# Mutational analysis of a minibinder against VorD

A single lysine stood out as the only charged residue in a largely hydrophobic site on VorD, a subunit of ketoisovalerate oxidoreductase from Euryarchaeota. This site was the target of a helical minibinder of 67 residues. Every structure and every effect on binding described here was a computational prediction, and none was measured.

Target sequence: MMEIEKDMDVEGSHIRCRQRTKESEKVLDYDYKRCKGCTICVAICPEKALSEGPLQEIAKGLDAPPVLIDLDACAFCGMCVNFCPMRAFKMTIEEKADETTEPDKASDGNGTEGKDKVAERDETALGIDRAKAEAAET

Starting binder sequence: SPLDAVKDKVDKVKSPKTKEMGQKAYDKFKDIVENAGDEIFDPDEQKEVAKIMIKGIAALDEEELKS

Backbone model:
Amino acid sequence: MMEIEKDMDVEGSHIRCRQRTKESEKVLDYDYKRCKGCTICVAICPEKALSEGPLQEIAKGLDAPPVLIDLDACAFCGMCVNFCPMRAFKMTIEEKADETTEPDKASDGNGTEGKDKVAERDETALGIDRAKAEAAET
Amino acid sequence: SPLDAVKDKVDKVKSPKTKEMGQKAYDKFKDIVENAGDEIFDPDEQKEVAKIMIKGIAALDEEELKS
């Protein structure tokens, strides 16, 4: 049970979910202050990891996330990032060396660098996170 | 309309998996507009929702075709 490590941290309105594997470290940051509670992300999540929070109480002023994240179910696929019109979800991916236990010297920079490169440029061509959905900045 | 634009995009999707997901996104957007009108997304925001959905569907469809 130690091949995949997941944790969740809350800081202010930011709910940060993290998944660590030997291949990568993924962080899903949900800033619920940006969220209008439209629940589009709930409808499209392929793992059904997202659900409605206490929407009636939030409408009455409760400071709580309109969307709840099931960390165990979440596959960190980035669908919620790509489809949130308020950009309440952000994901960063830090790839690790493909070798896990003893990276060969031939692949310098394996697994120990790249942290400076994950700053918010999730415009990857890695397939499941679509950079085109994120390019709406321009 | 922004809803019509998303529907048109979903209708053109070739991948069955992507088409199903696009339909779910469209259905939810339609539900929001029909039940809340402009209360959740004003007209300009509805245009932005449609653009984000269309781009997301296109990227997913393109990846399904290549992988």

The lysine, target Lys36, lay in a loop. It formed a salt bridge with binder Glu45 and a hydrogen bond with the backbone of binder Ile40, while binder Phe41 rested against it and against target Cys38, Pro85 and Met86. The binder's second helix presented Met21, Lys28 and Ile32 to a surface comprising target Cys38, Thr39, Ile40, Ala43, Ile44 and Met79. Its third helix laid Val49, Ile52, Met53, Ile57 and Leu60 across target Pro85, Phe83, Ile40 and Met79.

All mutations were in the binder, and each mutant was built on and compared with the baseline, the best design up to that point.

1. Glu48→Phe/Ile57→Trp gave far lower predicted affinity than the starting design. Both positions lay in the third helix, where Glu48 had grazed target Arg87 and Ile57 had rested on target Phe83. The mutant could not be placed reliably on the target. Crowding of Phe83 by tryptophan was one possible cause, but the two mutations were not separated.

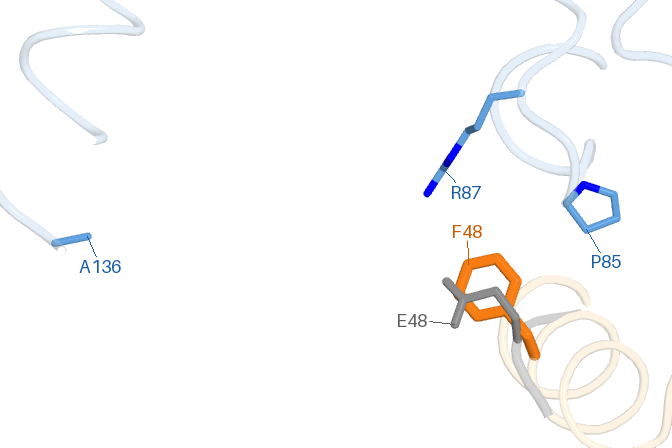
Glu48→Phe is shown near target Pro85 and Arg87, with the old side chain in gray, the new one in orange and target residues in blue. In every panel, a dashed line is a polar contact in that particular model; the text follows the consensus of the predictions, so the two can differ.

2. Met21→Ile/Ile52→Thr was predicted to bind more tightly and became the baseline. In the second helix, Ile21 met target Ile44 and Met79 as methionine had, and in the third, Thr52 remained against target Phe83 and Pro85. The unchanged partners did not explain the gain, although the less flexible isoleucine may have been easier to fix in place than methionine.

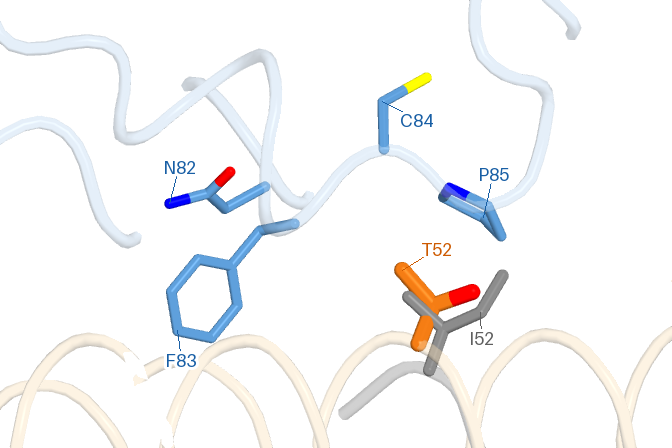
Ile52→Thr is shown beside target Asn82, Phe83, Cys84 and Pro85.

3. With Lys28→Arg/Gly56→Ala, predicted binding was stronger, and both mutations were carried forward. Arg28, in the second helix, preserved the lysine's hydrogen bond to target Thr39 and its packing against target Ile40 and Ala43. It also bonded to the backbone of target Cys38, as suits a guanidinium group with several hydrogen-bond donors. In the third helix, the methyl group of Ala56 settled against target Asn82 and Phe83, which glycine had scarcely reached. Either addition could have produced the gain.

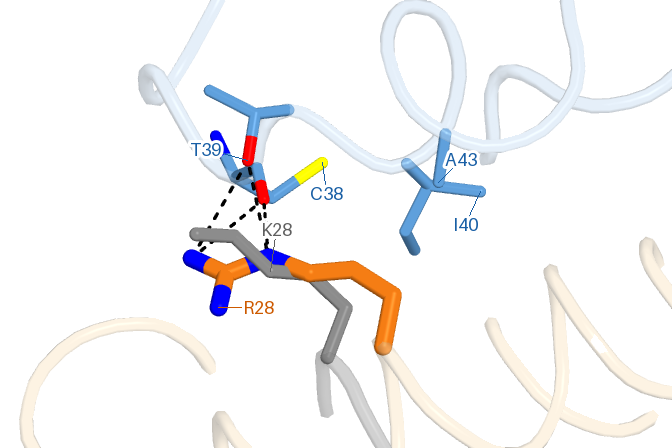
Lys28→Arg is shown with target Cys38, Thr39, Ile40 and Ala43.

4. Phe41→Leu/Lys55→Gln was predicted to bind much more weakly. From the binder's loop, Phe41 had spanned target Lys36, Cys38, Pro85 and Met86, whereas leucine only brushed Lys36. Binder Ile40 lost its backbone hydrogen bond to that lysine, although Glu45 gained contact with target Met86. Position 55 had no lasting contact in either form, so removal of the aromatic ring was the likelier cause.

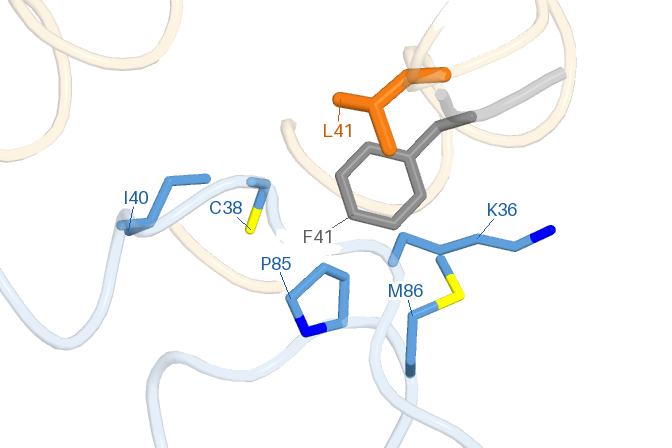
Phe41→Leu is shown among target Lys36, Cys38, Pro85 and Met86.

5. Predicted affinity was far lower for Ile32→Leu/Phe41→Asp. Ile32, in the second helix, had covered target Cys38 and Ile40, but no dependable complex emerged for the mutant. A short, charged aspartate seemed a poor match for the mostly nonpolar surface under Phe41, though the altered branching at position 32 may also have contributed.

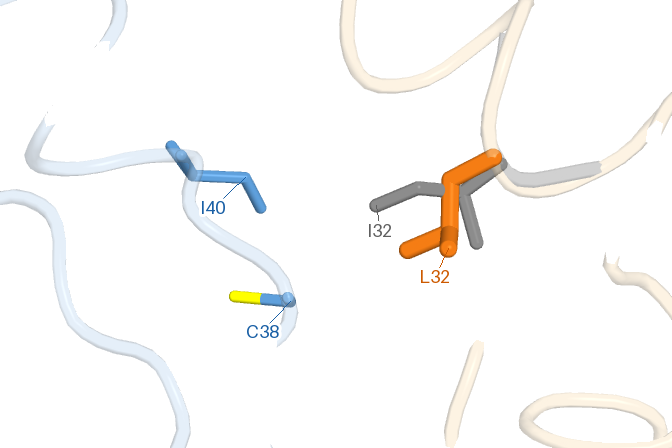
Ile32→Leu is shown by target Cys38 and Ile40, with the mutant superimposed on the baseline pose.

6. Phe41→Leu/Glu45→Gln made predicted binding much weaker. Of the phenylalanine's partners, leucine retained only target Cys38. Neutral Gln45, in the third helix, gave up the salt bridge to target Lys36 and lay against target Met86, and the backbone bond from binder Ile40 to Lys36 also disappeared. A new salt bridge between binder Arg28 and target Glu52 apparently could not compensate for releasing the lysine.

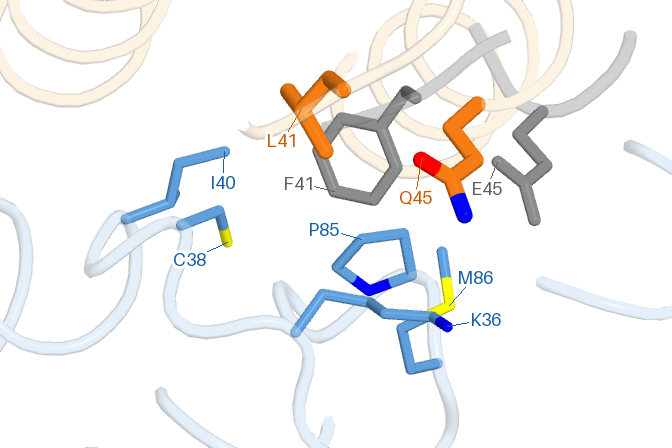
Phe41→Leu/Glu45→Gln is shown with target Lys36, Cys38, Pro85 and Met86.

7. Thr52→Ile/Ala56→Gly, which restored two starting residues, lowered predicted affinity. Ile52 still met target Phe83 and Pro85, but glycine left target Asn82 and Phe83 only lightly contacted, and binder Ile21 lost the contact it made with Phe83 in the baseline. At least one of Thr52 and Ala56 therefore appeared useful, perhaps by improving the fit around that ring.

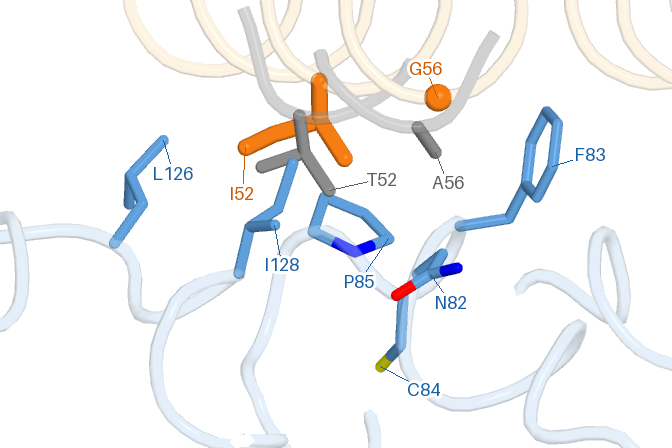
Thr52→Ile/Ala56→Gly is shown alongside target Asn82, Phe83, Cys84 and Pro85.

8. The Ile40→Tyr/Ala56→Val mutant was predicted to bind far more weakly, and its position on the target was uncertain. Binder Ile40 had bonded to target Lys36 through its backbone, which tyrosine could in principle also do. Valine, bulkier and less suited to helices than alanine, may have fitted poorly against target Asn82 and Phe83, but neither mutation was tested alone.

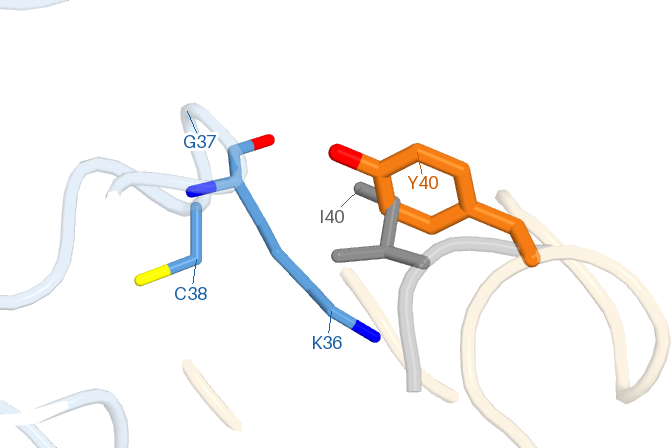
Binder Ile40→Tyr is shown near target Lys36, Gly37 and Cys38, with the mutant overlaid on the baseline pose.

9. Glu20→Asp/Leu60→Gln left predicted affinity essentially unchanged, and the baseline was retained. Neither acidic residue at position 20, in the second helix, engaged the target consistently. In the third helix, Gln60 lay against target Met79 as leucine had, suggesting that the methylene groups of a polar side chain could serve at this position.

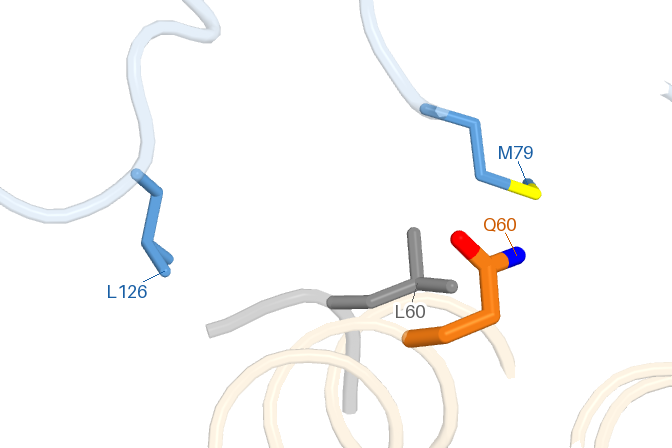
Leu60→Gln is shown next to target Met79 and Leu126.

10. For Ala25→Val/Ala59→Trp, predicted binding was much weaker. Ala25, in the second helix, had sat against target Phe83, but the binder moved and valine merely skimmed target Thr39 and Ala43. Trp59 reached target Met79 from a third-helix position that had made no regular contact. Added bulk at either site could have displaced the helices.

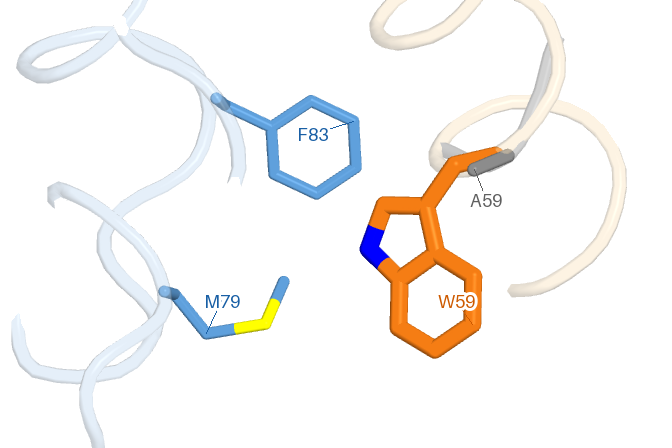
Ala59→Trp is shown with target Met79 and Phe83, with the baseline binder superimposed on the mutant pose.

11. Ile21→Val/Val49→Ile had far lower predicted affinity. Val21 still contacted target Ile44, Met79 and Phe83, and Ile49, in the third helix, stayed on target Pro85. Binder Phe41, however, lost its own contact with that proline. The longer residue at position 49 may have nudged the ring aside, although the contacts did not fully account for so large a loss.

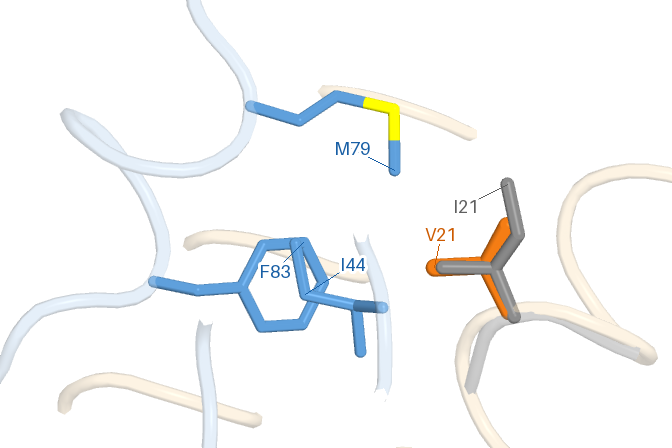
Ile21→Val is shown among target Ile44, Met79 and Phe83.

12. Predicted affinity was higher with Lys17→Arg/Ala59→Lys, and this mutant became the baseline. Neither original residue had maintained contact with the target. Arg17, in the second helix, now lightly touched target Pro46, and Lys59 just reached target Asn82. Long, charged side chains generally suit the solvent-exposed rim of an interface, but such faint contacts gave no firm explanation.

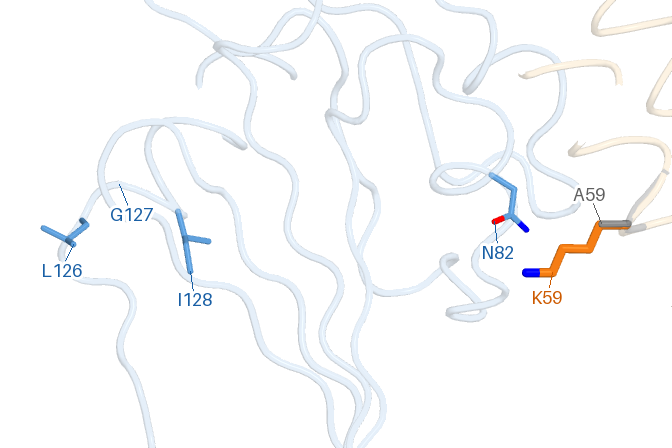
Ala59→Lys is shown near target Asn82, Leu126, Gly127 and Ile128.

13. Arg28→Ile/Phe41→Ile was predicted to bind much more weakly, with no well-defined bound arrangement. An isoleucine side chain could not supply the hydrogen bonds that Arg28 had made to target Cys38 and Thr39, and it lacked the broad face that Phe41 had presented to the target's loops. Both losses plausibly contributed.

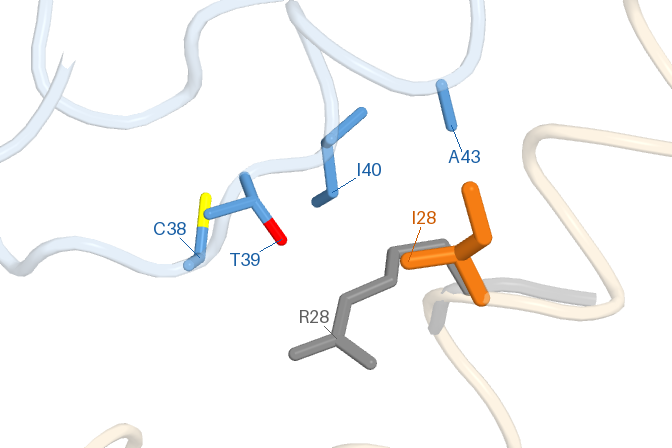
Arg28→Ile is shown by target Cys38, Thr39, Ile40 and Ala43, with the mutant overlaid on the baseline pose.

14. Ala25→Ile/Ile40→Ala weakened predicted binding. Binder Ala40 kept the backbone hydrogen bond to target Lys36, but Ile25 left target Phe83 for glancing contacts with Cys38, Thr39 and Ala43. As the binder shifted, Ile21 exchanged target Ile44, Met79 and Phe83 for Ala43, while Arg28 reached target Leu55 and bonded to the backbone of target Gly37. Both valine and isoleucine at position 25 had now accompanied a displacement, suggesting little room for a branched side chain.

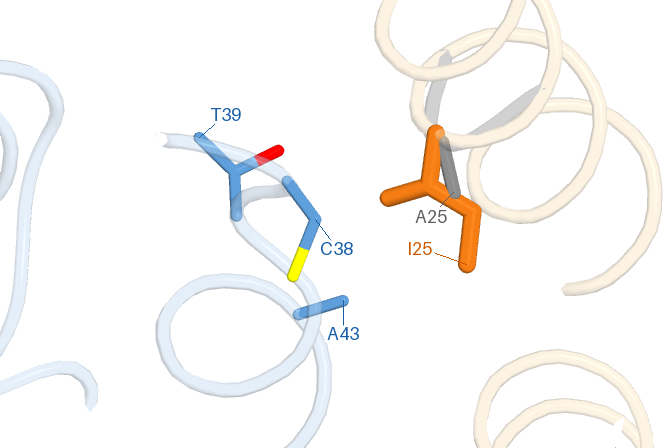
Ala25→Ile is shown with target Cys38, Thr39 and Ala43, with the baseline binder overlaid on the mutant pose.

15. Much lower predicted affinity followed Phe41→Ile/Glu45→Asp. Neither new residue held a stable contact, so the aromatic packing and the salt bridge to target Lys36 were both lost, possibly because the replacements were too short. Binder Ile40 gained contact with target Cys38 but no longer bonded to Lys36. Farther away, Ile21 parted from target Phe83 and Ile32 from target Ile40.

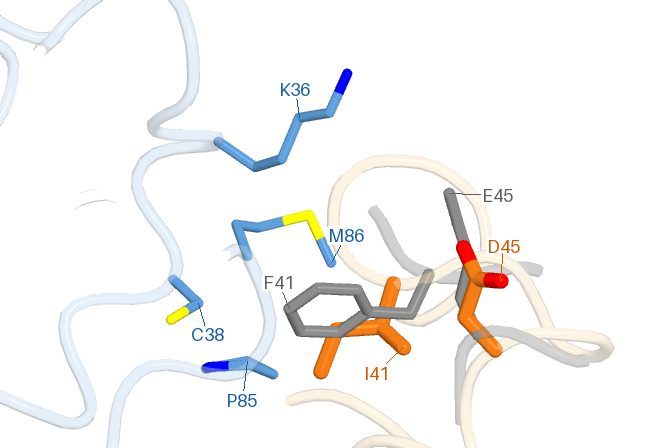
Phe41→Ile/Glu45→Asp is shown beside target Lys36, Cys38, Pro85 and Met86.

16. Ala56→Met/Lys59→Val was predicted to bind far more weakly. Both positions left target Asn82 as the binder repositioned, with Met56 lying across target Ile40, Ala43, Ile44 and Phe83, and Val59 against the last two. Arg28, Glu45 and Thr52 found new contacts, but Ile21 lost target Ile44, Met79 and Phe83. Methionine may have been too long for the space that alanine filled, so that the new hydrophobic contacts came at the expense of the existing fit.

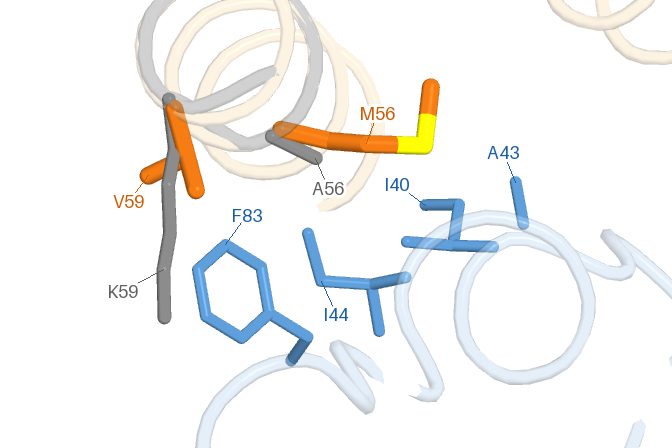
Ala56→Met/Lys59→Val is shown near target Ile40, Ala43, Ile44 and Phe83, with the baseline binder superimposed on the mutant pose.

17. With Lys24→Glu/Ile40→Glu, predicted affinity was far lower, and the complex could not be modelled with confidence. Lys24, in the second helix, had only skirted target Ala43 and Ile44, and binder Ile40 had contributed its backbone bond to target Lys36. The added negative charge might have disturbed the binder's loop or competed for the lysine, but the earlier contacts left the cause open.

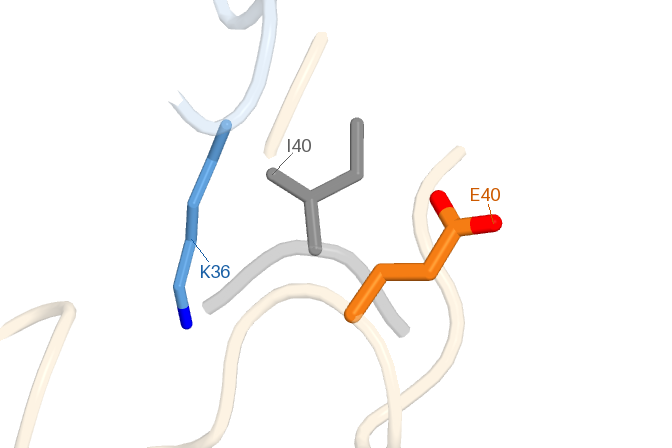
Binder Ile40→Glu is shown by target Lys36, with the mutant superimposed on the baseline pose.

18. Lys24→Met/Arg28→Phe produced much weaker predicted binding. Met24 made fuller contact with target Ala43, and Phe28 leaned on target Thr39 and Ala43. The arginine's hydrogen bonds to target Cys38 and Thr39 were gone, however, and neither Phe28 nor Ile32 covered target Ile40. Nonpolar contact thus seemed an inadequate substitute where the target offered polar backbone and hydroxyl groups.

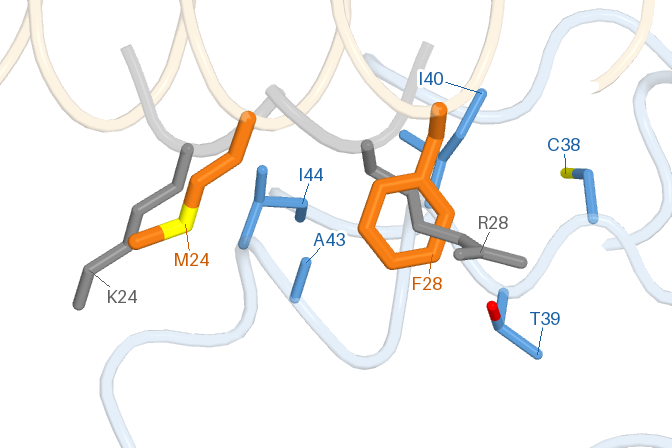
Lys24→Met/Arg28→Phe is shown with target Cys38, Thr39, Ile40, Ala43 and Ile44.

The best design overall was mutant 12, which carried Lys17→Arg/Met21→Ile/Lys28→Arg/Ile52→Thr/Gly56→Ala/Ala59→Lys. Its predicted affinity was far higher than that of the starting design, and its interface was modelled with confidence.

Final binder sequence: SPLDAVKDKVDKVKSPRTKEIGQKAYDRFKDIVENAGDEIFDPDEQKEVAKTMIKAIAKLDEEELKS

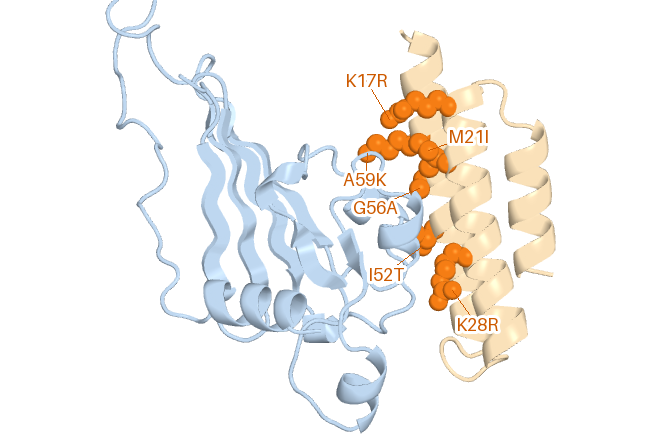
The final complex is shown with the target in pale blue, the binder in pale orange and the side chains that differ from the start as orange spheres.

Although paired mutations left individual contributions uncertain, the predictions favored a binder that held target Lys36 with an aromatic ring at position 41, a glutamate at 45 and the loop backbone at 40. They also favored arginine at 28, hydrogen-bonded to target Cys38 and Thr39. Around target Phe83, the preferred combination was isoleucine at 21, threonine at 52 and alanine at both 25 and 56, with binder Ile32, Val49, Met53 and Ile57 completing the hydrophobic face. Polar or basic residues were accommodated at the peripheral positions 17, 59 and 60. The changes to avoid, on these predictions, were replacing Phe41 with an aliphatic or acidic residue, giving up the polar interactions at 28 or 45, and putting side chains larger than alanine at 25 or 56.